The target is NPC intracellular cholesterol transporter 2.

Target sequence: MLPAALMLLALSASALAQEVHFKDCGTSFGALKSVKVTPCIVQPCHLQKGQCYSVNVTFTSISDSKGSKAVVHGIVMGVPVAFAIPEPDGCKSGVKCPIEKDKTYNYVAKLPVQKSYPSIQLVVKWELRDDNDQGLFCWELPVQIE

Starting binder sequence: QPLAAAFAAASPEDFARLLELAIEFALENGFEPFDPDGDWDEQFERSFDQYRYSEEAFERYLRRRLQ

Computed backbone of the complex, before any changes:
């Protein structure tokens, strides 16, 4: 059991941290270190129409690559729907390319939620792929659009 | 080029229409809607398996629906 002082510090860090619990869909265990969604205080993340959310992914690369591409889907009741993000080039999203195997990176992107979107539950699936179309990371996160 | 990708890239309104068509397709194919009183984590895990079967089928649905 953690001491009481350590528990208080952990709660303080938790209140400031916006890490989310996610499903790792990548092929290399341990490569994906964390996913943060801002704001998302309690899960499932409630995404307000007309708002733009920030995504920060910490990962260790499994390959060398000159480029990278983000591919995002919204899984709606089991149906995968391609989702366009403003910047699909991972090398313009905080990842310093060329990507080096075994080096740790922070991928930062925006997830805009348009006013025209329906109020639905869906699973966000977010992949970053290397030049050989191999996954650098993959994660899935349930959200509620409202 | 797949229709879903074209819709996703065209405009927010077109993407919203695509999301509505995805709901219609899922319901027509017997997808079990989430039970708001049920265990969210269990339902979430089940939804991953359904993803694998619907990608190409959804494209076929879109082509039939939009003729």
């Amino acid at each position: 059991m953690l001491p009481a002082a350590l528990m208080l510090l952990a709660l303080s860090a938790s209140a400031l941290a916006q890490e989310v619990h996610f499903k790792d869909c990548g092929t290399s265990f341990g490569a994906l270190k964390s996913v943060k969604v801002t704001p998302c205080i309690v899960q499932p993340c409630h995404l307000q129409k007309g708002q733009c959310y920030s995504v920060n992914v910490t990962f260790t690369s499994i390959s060398d690559s000159k480029g990278s591409k983000a591919v995002v889907h919204g899984i709606v009741m089991g149906v995968p729907v391609a989702f366009a993000i403003p910047e699909p080039d991972g090398c313009k999203s905080g990842v310093k390319c060329p990507i080096e195997k075994d080096k740790t990176y922070n991928y930062v992107a925006k997830l805009p939620v348009q006013k025209s979107y329906p109020s639905i539950q869906l699973v966000v699936k977010w992949e970053l792929r290397d030049d050989n179309d191999q996954g650098l990371f993959c994660w899935e996160l349930p959200v509620q659009i409202e | 080029q797949p229709l879903a990708a074209a819709f996703a890239a065209a405009s927010p309104e077109d993407f919203a229409r695509l999301l509505e068509l995805a709901i219609e397709f899922a319901l027509e194919n017997g997808f079990e809607p989430f039970d708001p009183d049920g265990d969210w984590d269990e339902q979430f895990e089940r939804s991953f398996d359904q993803y694998r079967y619907s990608e190409e089928a959804f494209e076929r649905y879109l082509r039939r629906r939009l003729q």

Every structure and every effect on binding described here was computed, and none was measured.

## Variant 1: A26I

A26, in the binder's second helix, rested against target M77. The substitution A26I replaced its methyl group with a larger, branched hydrocarbon.

The variant ranked worse than the starting design, which remained the reference. The prediction did not settle on a reliable binding pose, so no new contacts could be assigned. A plausible inference is that alanine already filled the space beside M77. A hydrophobic neighbor invites a larger side chain only if there is room for one.

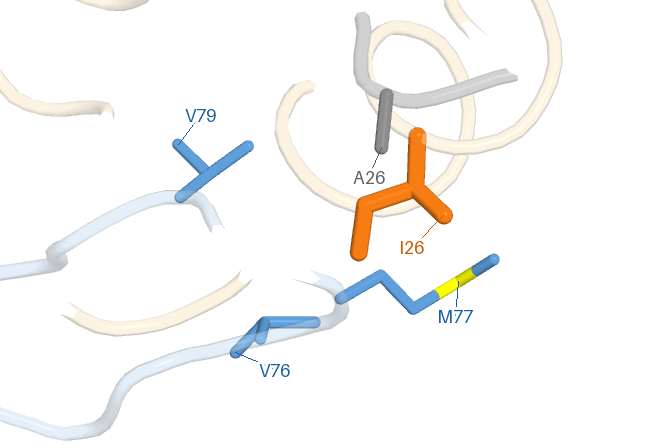
A26I near target V76, M77 and V79, with the variant laid onto the earlier design's pose, the old side chain in gray, the new one in orange and target residues in blue. These views use one predicted model apiece and draw its polar contacts as dashes; some don't hold up in repeat predictions, and the text doesn't count them.

## Variant 2: F25I

The neighboring binder residue, F25, lay against V79 on a target strand. F25I kept the position hydrophobic but exchanged a flat ring for a shorter, branched chain.

Predicted binding was much weaker, and again the placement of the binder was uncertain. Isoleucine may have lacked the reach to cover V79, and its branching close to the backbone may have suited the helix less well. The reference kept its phenylalanine.

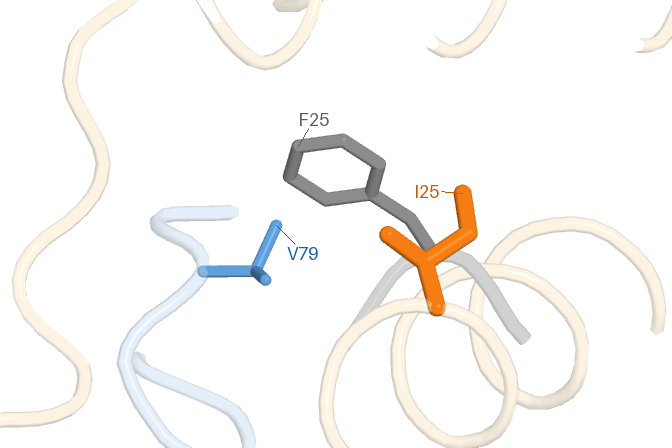
F25I beside target V79.

## Variant 3: F44Y

In the binder's third helix, F44 touched target K23, V123, E140 and P142. F44Y added a hydroxyl group to the tip of the ring.

Predicted binding was essentially unchanged, and the substitution was not adopted. Tyrosine kept the contacts with K23 and E140 but lost those with V123 and P142. This patch mixed charged and nonpolar groups, which may explain why it accommodated either ring.

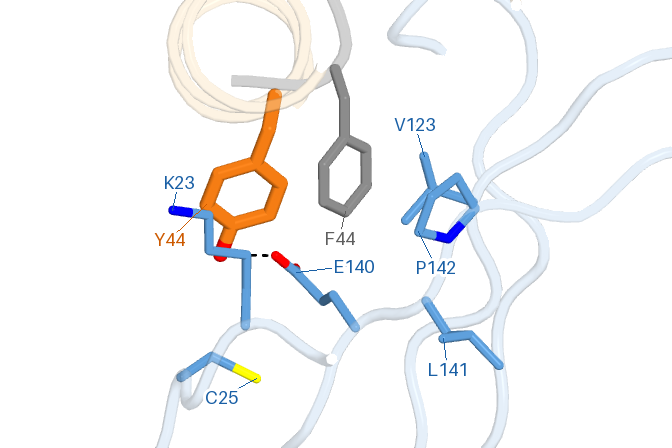
F44Y among target K23, V123, E140 and P142.

## Variant 4: A22I

Binder A22, one helical turn before A26, was in contact with target V79. A22I introduced three more carbons at this position.

This variant came out behind in the prediction and was dropped. With no dependable pose, the cause could only be inferred. The likeliest one was crowding: alanine lets a helix approach its partner closely, whereas a bulkier residue can hold the two apart.

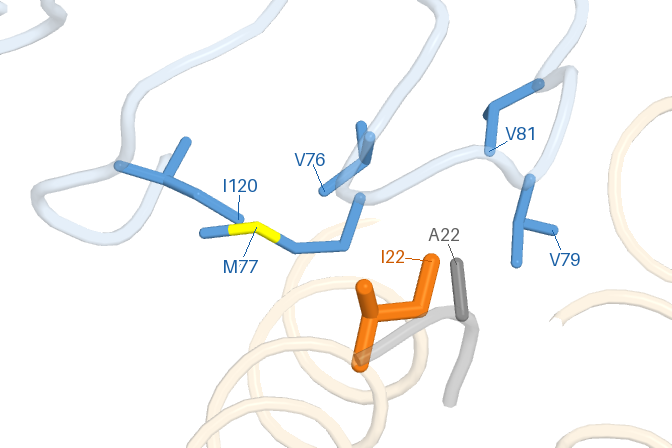
A22I near target V76, M77, V79, V81 and I120.

## Variant 5: A8S

A8, in the binder's first helix, leaned on target A82. A8S kept the side chain small while making it polar.

The variant ranked level with the reference, so alanine stayed. Serine only grazed A82. Since loosening this contact made little difference, it was probably a minor part of the interface.

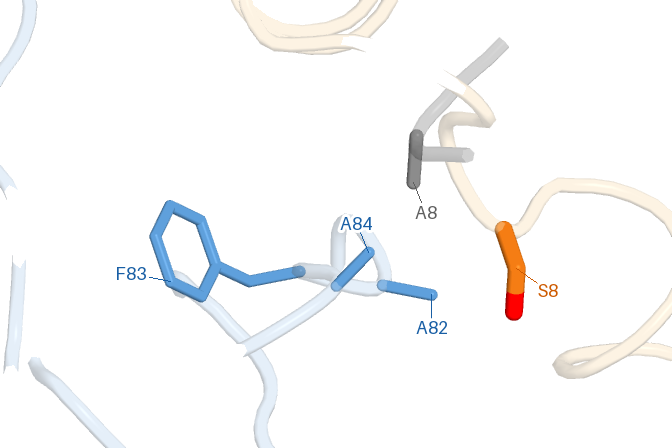
A8S near target A82, F83 and A84.

## Variant 6: F48E

F48 belonged to the binder's third helix and had no persistent contact with the target. F48E put a negatively charged side chain in place of its aromatic ring.

Predicted binding was greatly improved, and this variant became the reference. E48 had no persistent target contact either, but nearby interactions shifted. Binder Q50 now touched target G78, and binder Y51 formed a backbone-to-backbone hydrogen bond with the same glycine. Meanwhile, binder S54 lost its hydrogen bond to the G78 backbone, and binder E55 lost contact with target P80.

These exchanges did not clearly account for so large a gain. Glutamate may have removed a poorly buried hydrophobic group, or allowed the helix to settle differently against the target. Either way, a residue could matter without a steady contact of its own.

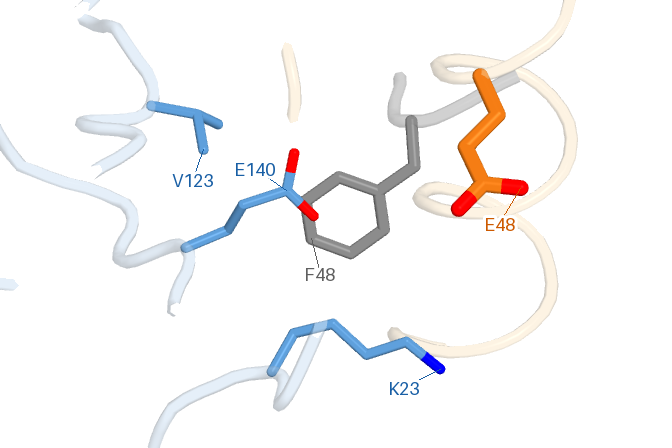
F48E with target K23, V123 and E140.

## Variant 7: W40V

In the new reference, W40 of the binder's third helix spanned target H21, F22 and P142. W40V reduced the large indole ring to a small, branched side chain.

The variant ranked worse and was set aside. Valine retained only a faint contact with P142, while elsewhere binder I23 gained a contact with target M77. The lost coverage of H21 and F22 might have contributed, but so might valine's poor fit to a helix, and this comparison could not separate the two.

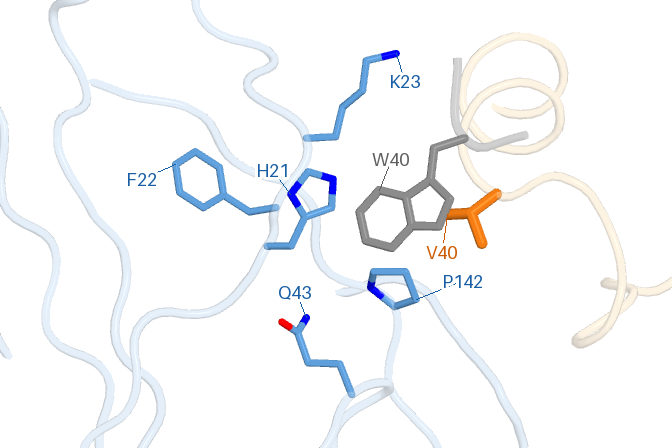
W40V near target H21, F22, K23 and P142.

## Variant 8: F34W

F34 sat in the binder loop between the second and third helices. Its backbone hydrogen-bonded to target Q121, and it also touched target V123 and P142. F34W enlarged the ring system.

The variant came out neither ahead nor behind in the prediction, and F34 was retained. Tryptophan still met V123 and P142, but the hydrogen bond disappeared, as did a contact between binder P36 and target P44. The site apparently accepted a larger aromatic group, perhaps through a small adjustment of the loop.

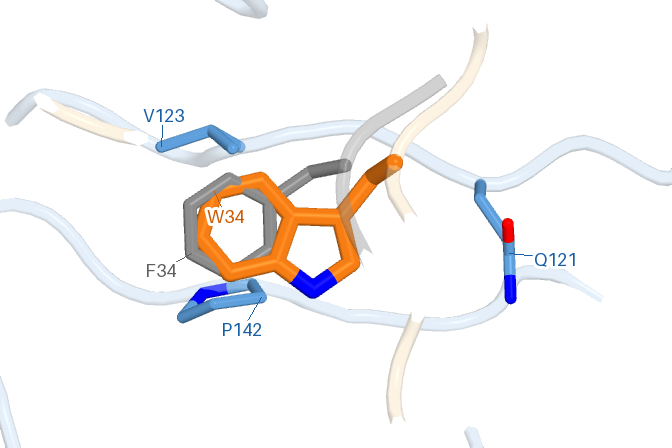
F34W beside target Q121, V123 and P142.

## Variant 9: A22M

A22M returned to the binder alanine that faced target V79, this time with a long, flexible, unbranched side chain.

Predicted binding was sharply reduced, and the reference stood. Methionine reached target V76, V79 and V81, and binder Y51 also gained a contact with V79. However, binder A8, P12 and L18 lost their contacts with target A82, Q114 and V81, respectively.

The added bulk seemed to have levered the first helix and the start of the second away from the target. Both isoleucine and methionine had now fared worse than alanine, which pointed to size as the problem. More contacts at one residue did not make a better interface.

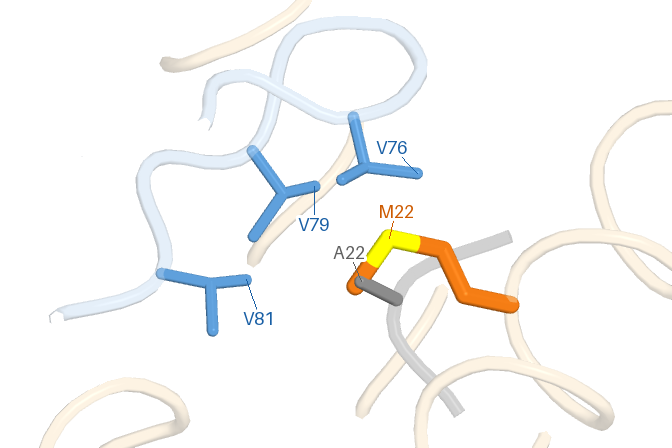
A22M against target V76, V79 and V81.

## Variant 10: Y51E

Y51, in the binder's third helix, touched target I75 and P80 and shared a backbone hydrogen bond with target G78. Y51E replaced the phenol ring with an acidic side chain.

This variant ranked better and took over as the reference, carrying F48E with it. Glutamate preserved both contacts and the hydrogen bond, so the ring was not needed for them. Its carboxylate also lay close to target E140, a pairing of like charges that would normally be unfavorable. The contacts therefore did not explain the improvement, although the slimmer side chain may have fitted more easily.

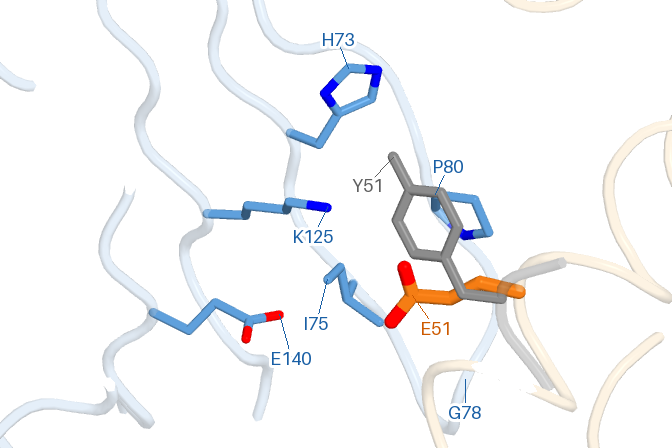
Y51E near target I75, G78, P80, K125 and E140.

## Variant 11: F44G

Binder F44 now lay against target K23, V123 and E140. F44G removed its side chain altogether.

The variant fell far behind in the prediction and was discarded. Glycine made only a marginal contact with K23. The changes also reached the second helix, where binder F15 and L19 lost target V81 and binder A22 traded target V79 for V76. Binder F31 and W40 gained contacts with target G78 and K23, respectively.

Given that tyrosine had been tolerated, the position probably needed a substantial side chain to support the interface. Glycine's flexibility may also have destabilized the third helix.

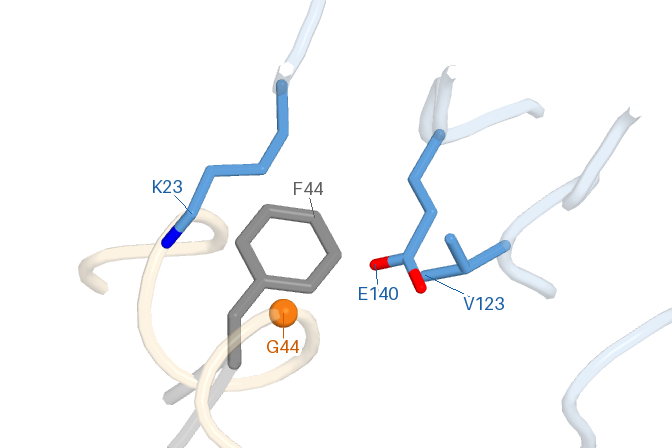
F44G near target K23, V123 and E140.

## Variant 12: W40Q

W40Q placed a neutral, polar side chain where the binder's tryptophan covered target H21, F22 and P142.

Predicted binding stayed about the same, and the reference kept W40. Glutamine merely brushed P142, and binder E20 and I23 lost contact with target P118 and I120, respectively.

Glutamine had given up the same local contacts as valine without the same penalty, so the loss of the ring was not enough to explain W40V. Glutamine's better fit to a helix, or to a partly exposed site, was a possible reason for the difference.

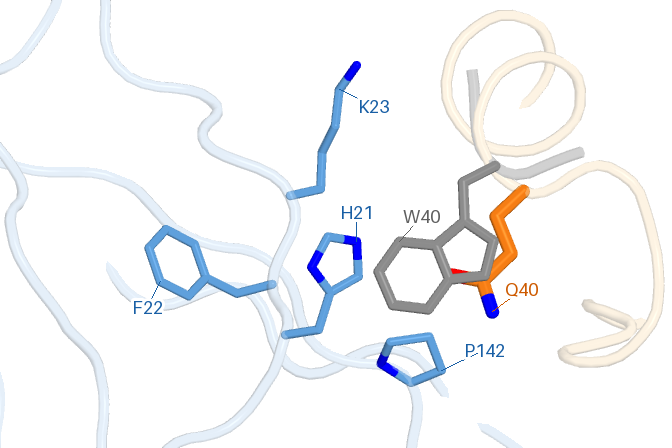
W40Q near target H21, F22, K23 and P142.

## Variant 13: G38A

G38, in the binder loop just before the third helix, made no lasting contact with the target. G38A added a methyl group, which restricts the backbone's freedom.

The ranking hardly moved, and the substitution was not carried forward. Alanine made no lasting target contact either, and binder E20 lost its contact with target P118. The loop apparently did not depend on glycine here.

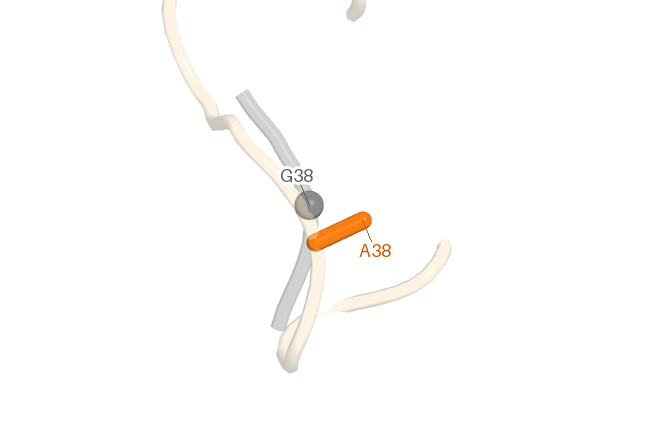
G38A, with no target residue close enough to be drawn.

## Variant 14: E32R

Binder E32, earlier in the same loop, was only just in contact with target M77. E32R reversed its charge.

Predicted binding was effectively unaltered, leaving the reference in place. Arginine was just as loosely associated with M77. With no charged partner among its target contacts, the position seemed indifferent to the sign of its charge.

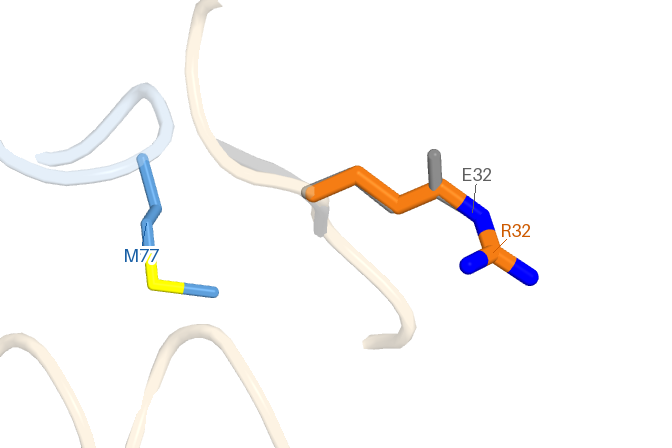
E32R beside target M77.

## Variant 15: F7L+I23M+E32R

F7L+I23M+E32R changed three binder positions together. F7, in the first helix, had no regular target contact. I23, in the second, touched target V76, M77 and I120, while E32 skimmed M77 from the loop.

The combination came out ahead in the prediction and became the reference. L7 still had no regular target contact, R32 still skimmed M77, and M23 touched only I120. Binder A22 gained a contact with target V76, and binder P36 lost one with target Q121.

Flexible methionine may have let the second helix sit more comfortably, or leucine may have altered the binder's internal packing. E32R had been neutral alone, but the other two substitutions were never tested separately, so none could be given the credit.

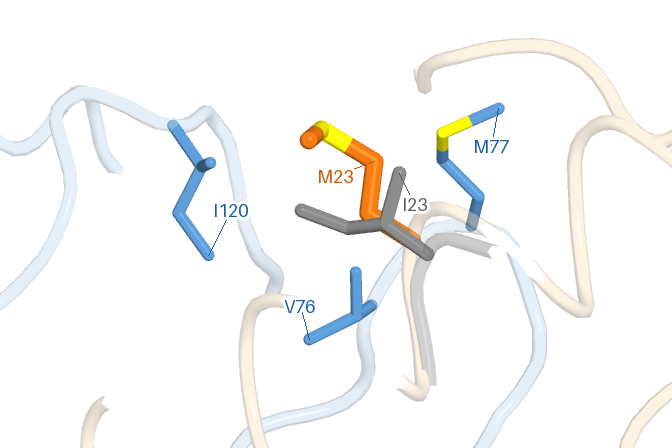
I23M near target V76, M77 and I120.

## Variant 16: W40E

Binder W40 still rested on target H21, F22 and P142. W40E introduced a side chain similar in shape to glutamine but negatively charged.

The variant ranked far worse, and tryptophan was kept. E40 hydrogen-bonded to target H21, binder E51 formed a salt bridge with target K125, and binder F44 and E55 gained contacts with target P142 and P80, respectively. Against these gains, binder F15 and L19 lost target V81, and binder A22 lost target V79.

The same three hydrophobic contacts had vanished with F44G, suggesting that they mattered more than the new polar ones. Because glutamine had been tolerated, charge was the likely cause, perhaps through repulsion within an already acidic stretch of the binder.

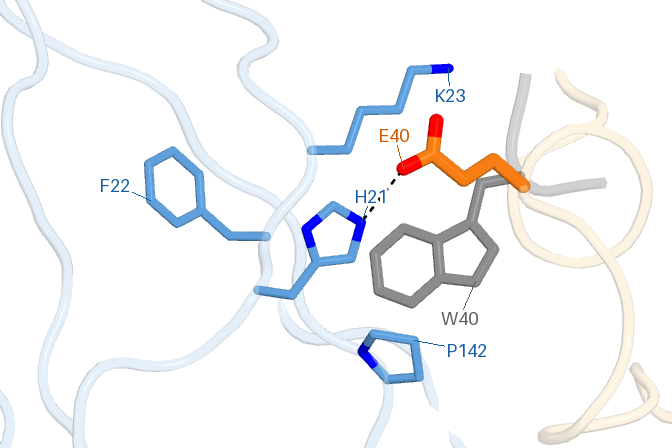
W40E near target H21, F22, K23 and P142.

## The resulting design and the target's preferences

The best design overall was variant 15, carrying F7L+I23M+E32R+F48E+Y51E. It ranked far better than the starting design, and its interface was predicted with confidence.

Final binder sequence: QPLAAALAAASPEDFARLLELAMEFALENGFRPFDPDGDWDEQFERSEDQERYSEEAFERYLRRRLQ

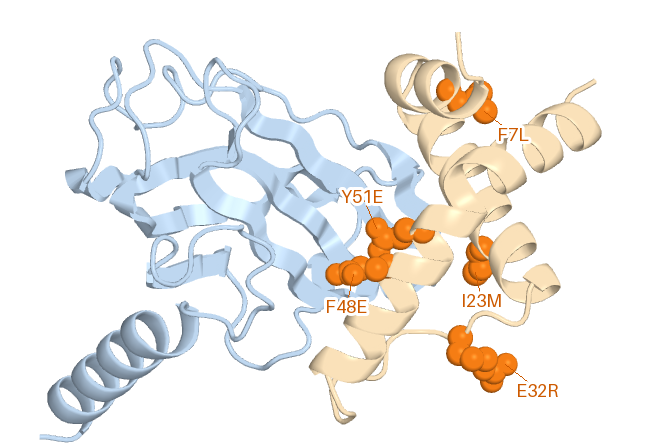
The whole final complex, with the target in pale blue, the binder in pale orange and the side chains that differ from the start as orange spheres.

The predictions favored a close hydrophobic fit between the binder's second helix and target V76, M77, V79, V81, Y117, P118 and I120. Binder F15, L18, L19 and M23 supplied much of this surface, although none was varied alone. Small alanines were preferred at binder positions 22 and 26, and phenylalanine was preferred to isoleucine at 25.

A second patch, around target H21, F22, K23, V123, E140 and P142, accepted aromatic rings at binder positions 34 and 44, and either tryptophan or glutamine at 40. Binder D41 added a salt bridge to target K23. Further along the third helix, glutamate was favored over the original aromatic residues at 48 and 51, with the backbone of 51 hydrogen-bonded to target G78.

The predictions argued against extra bulk at binder positions 22 and 26, glycine at 44, and valine or glutamate at 40. They also argued against gaining contacts in one place at the expense of the hydrophobic fit along target V79 and V81.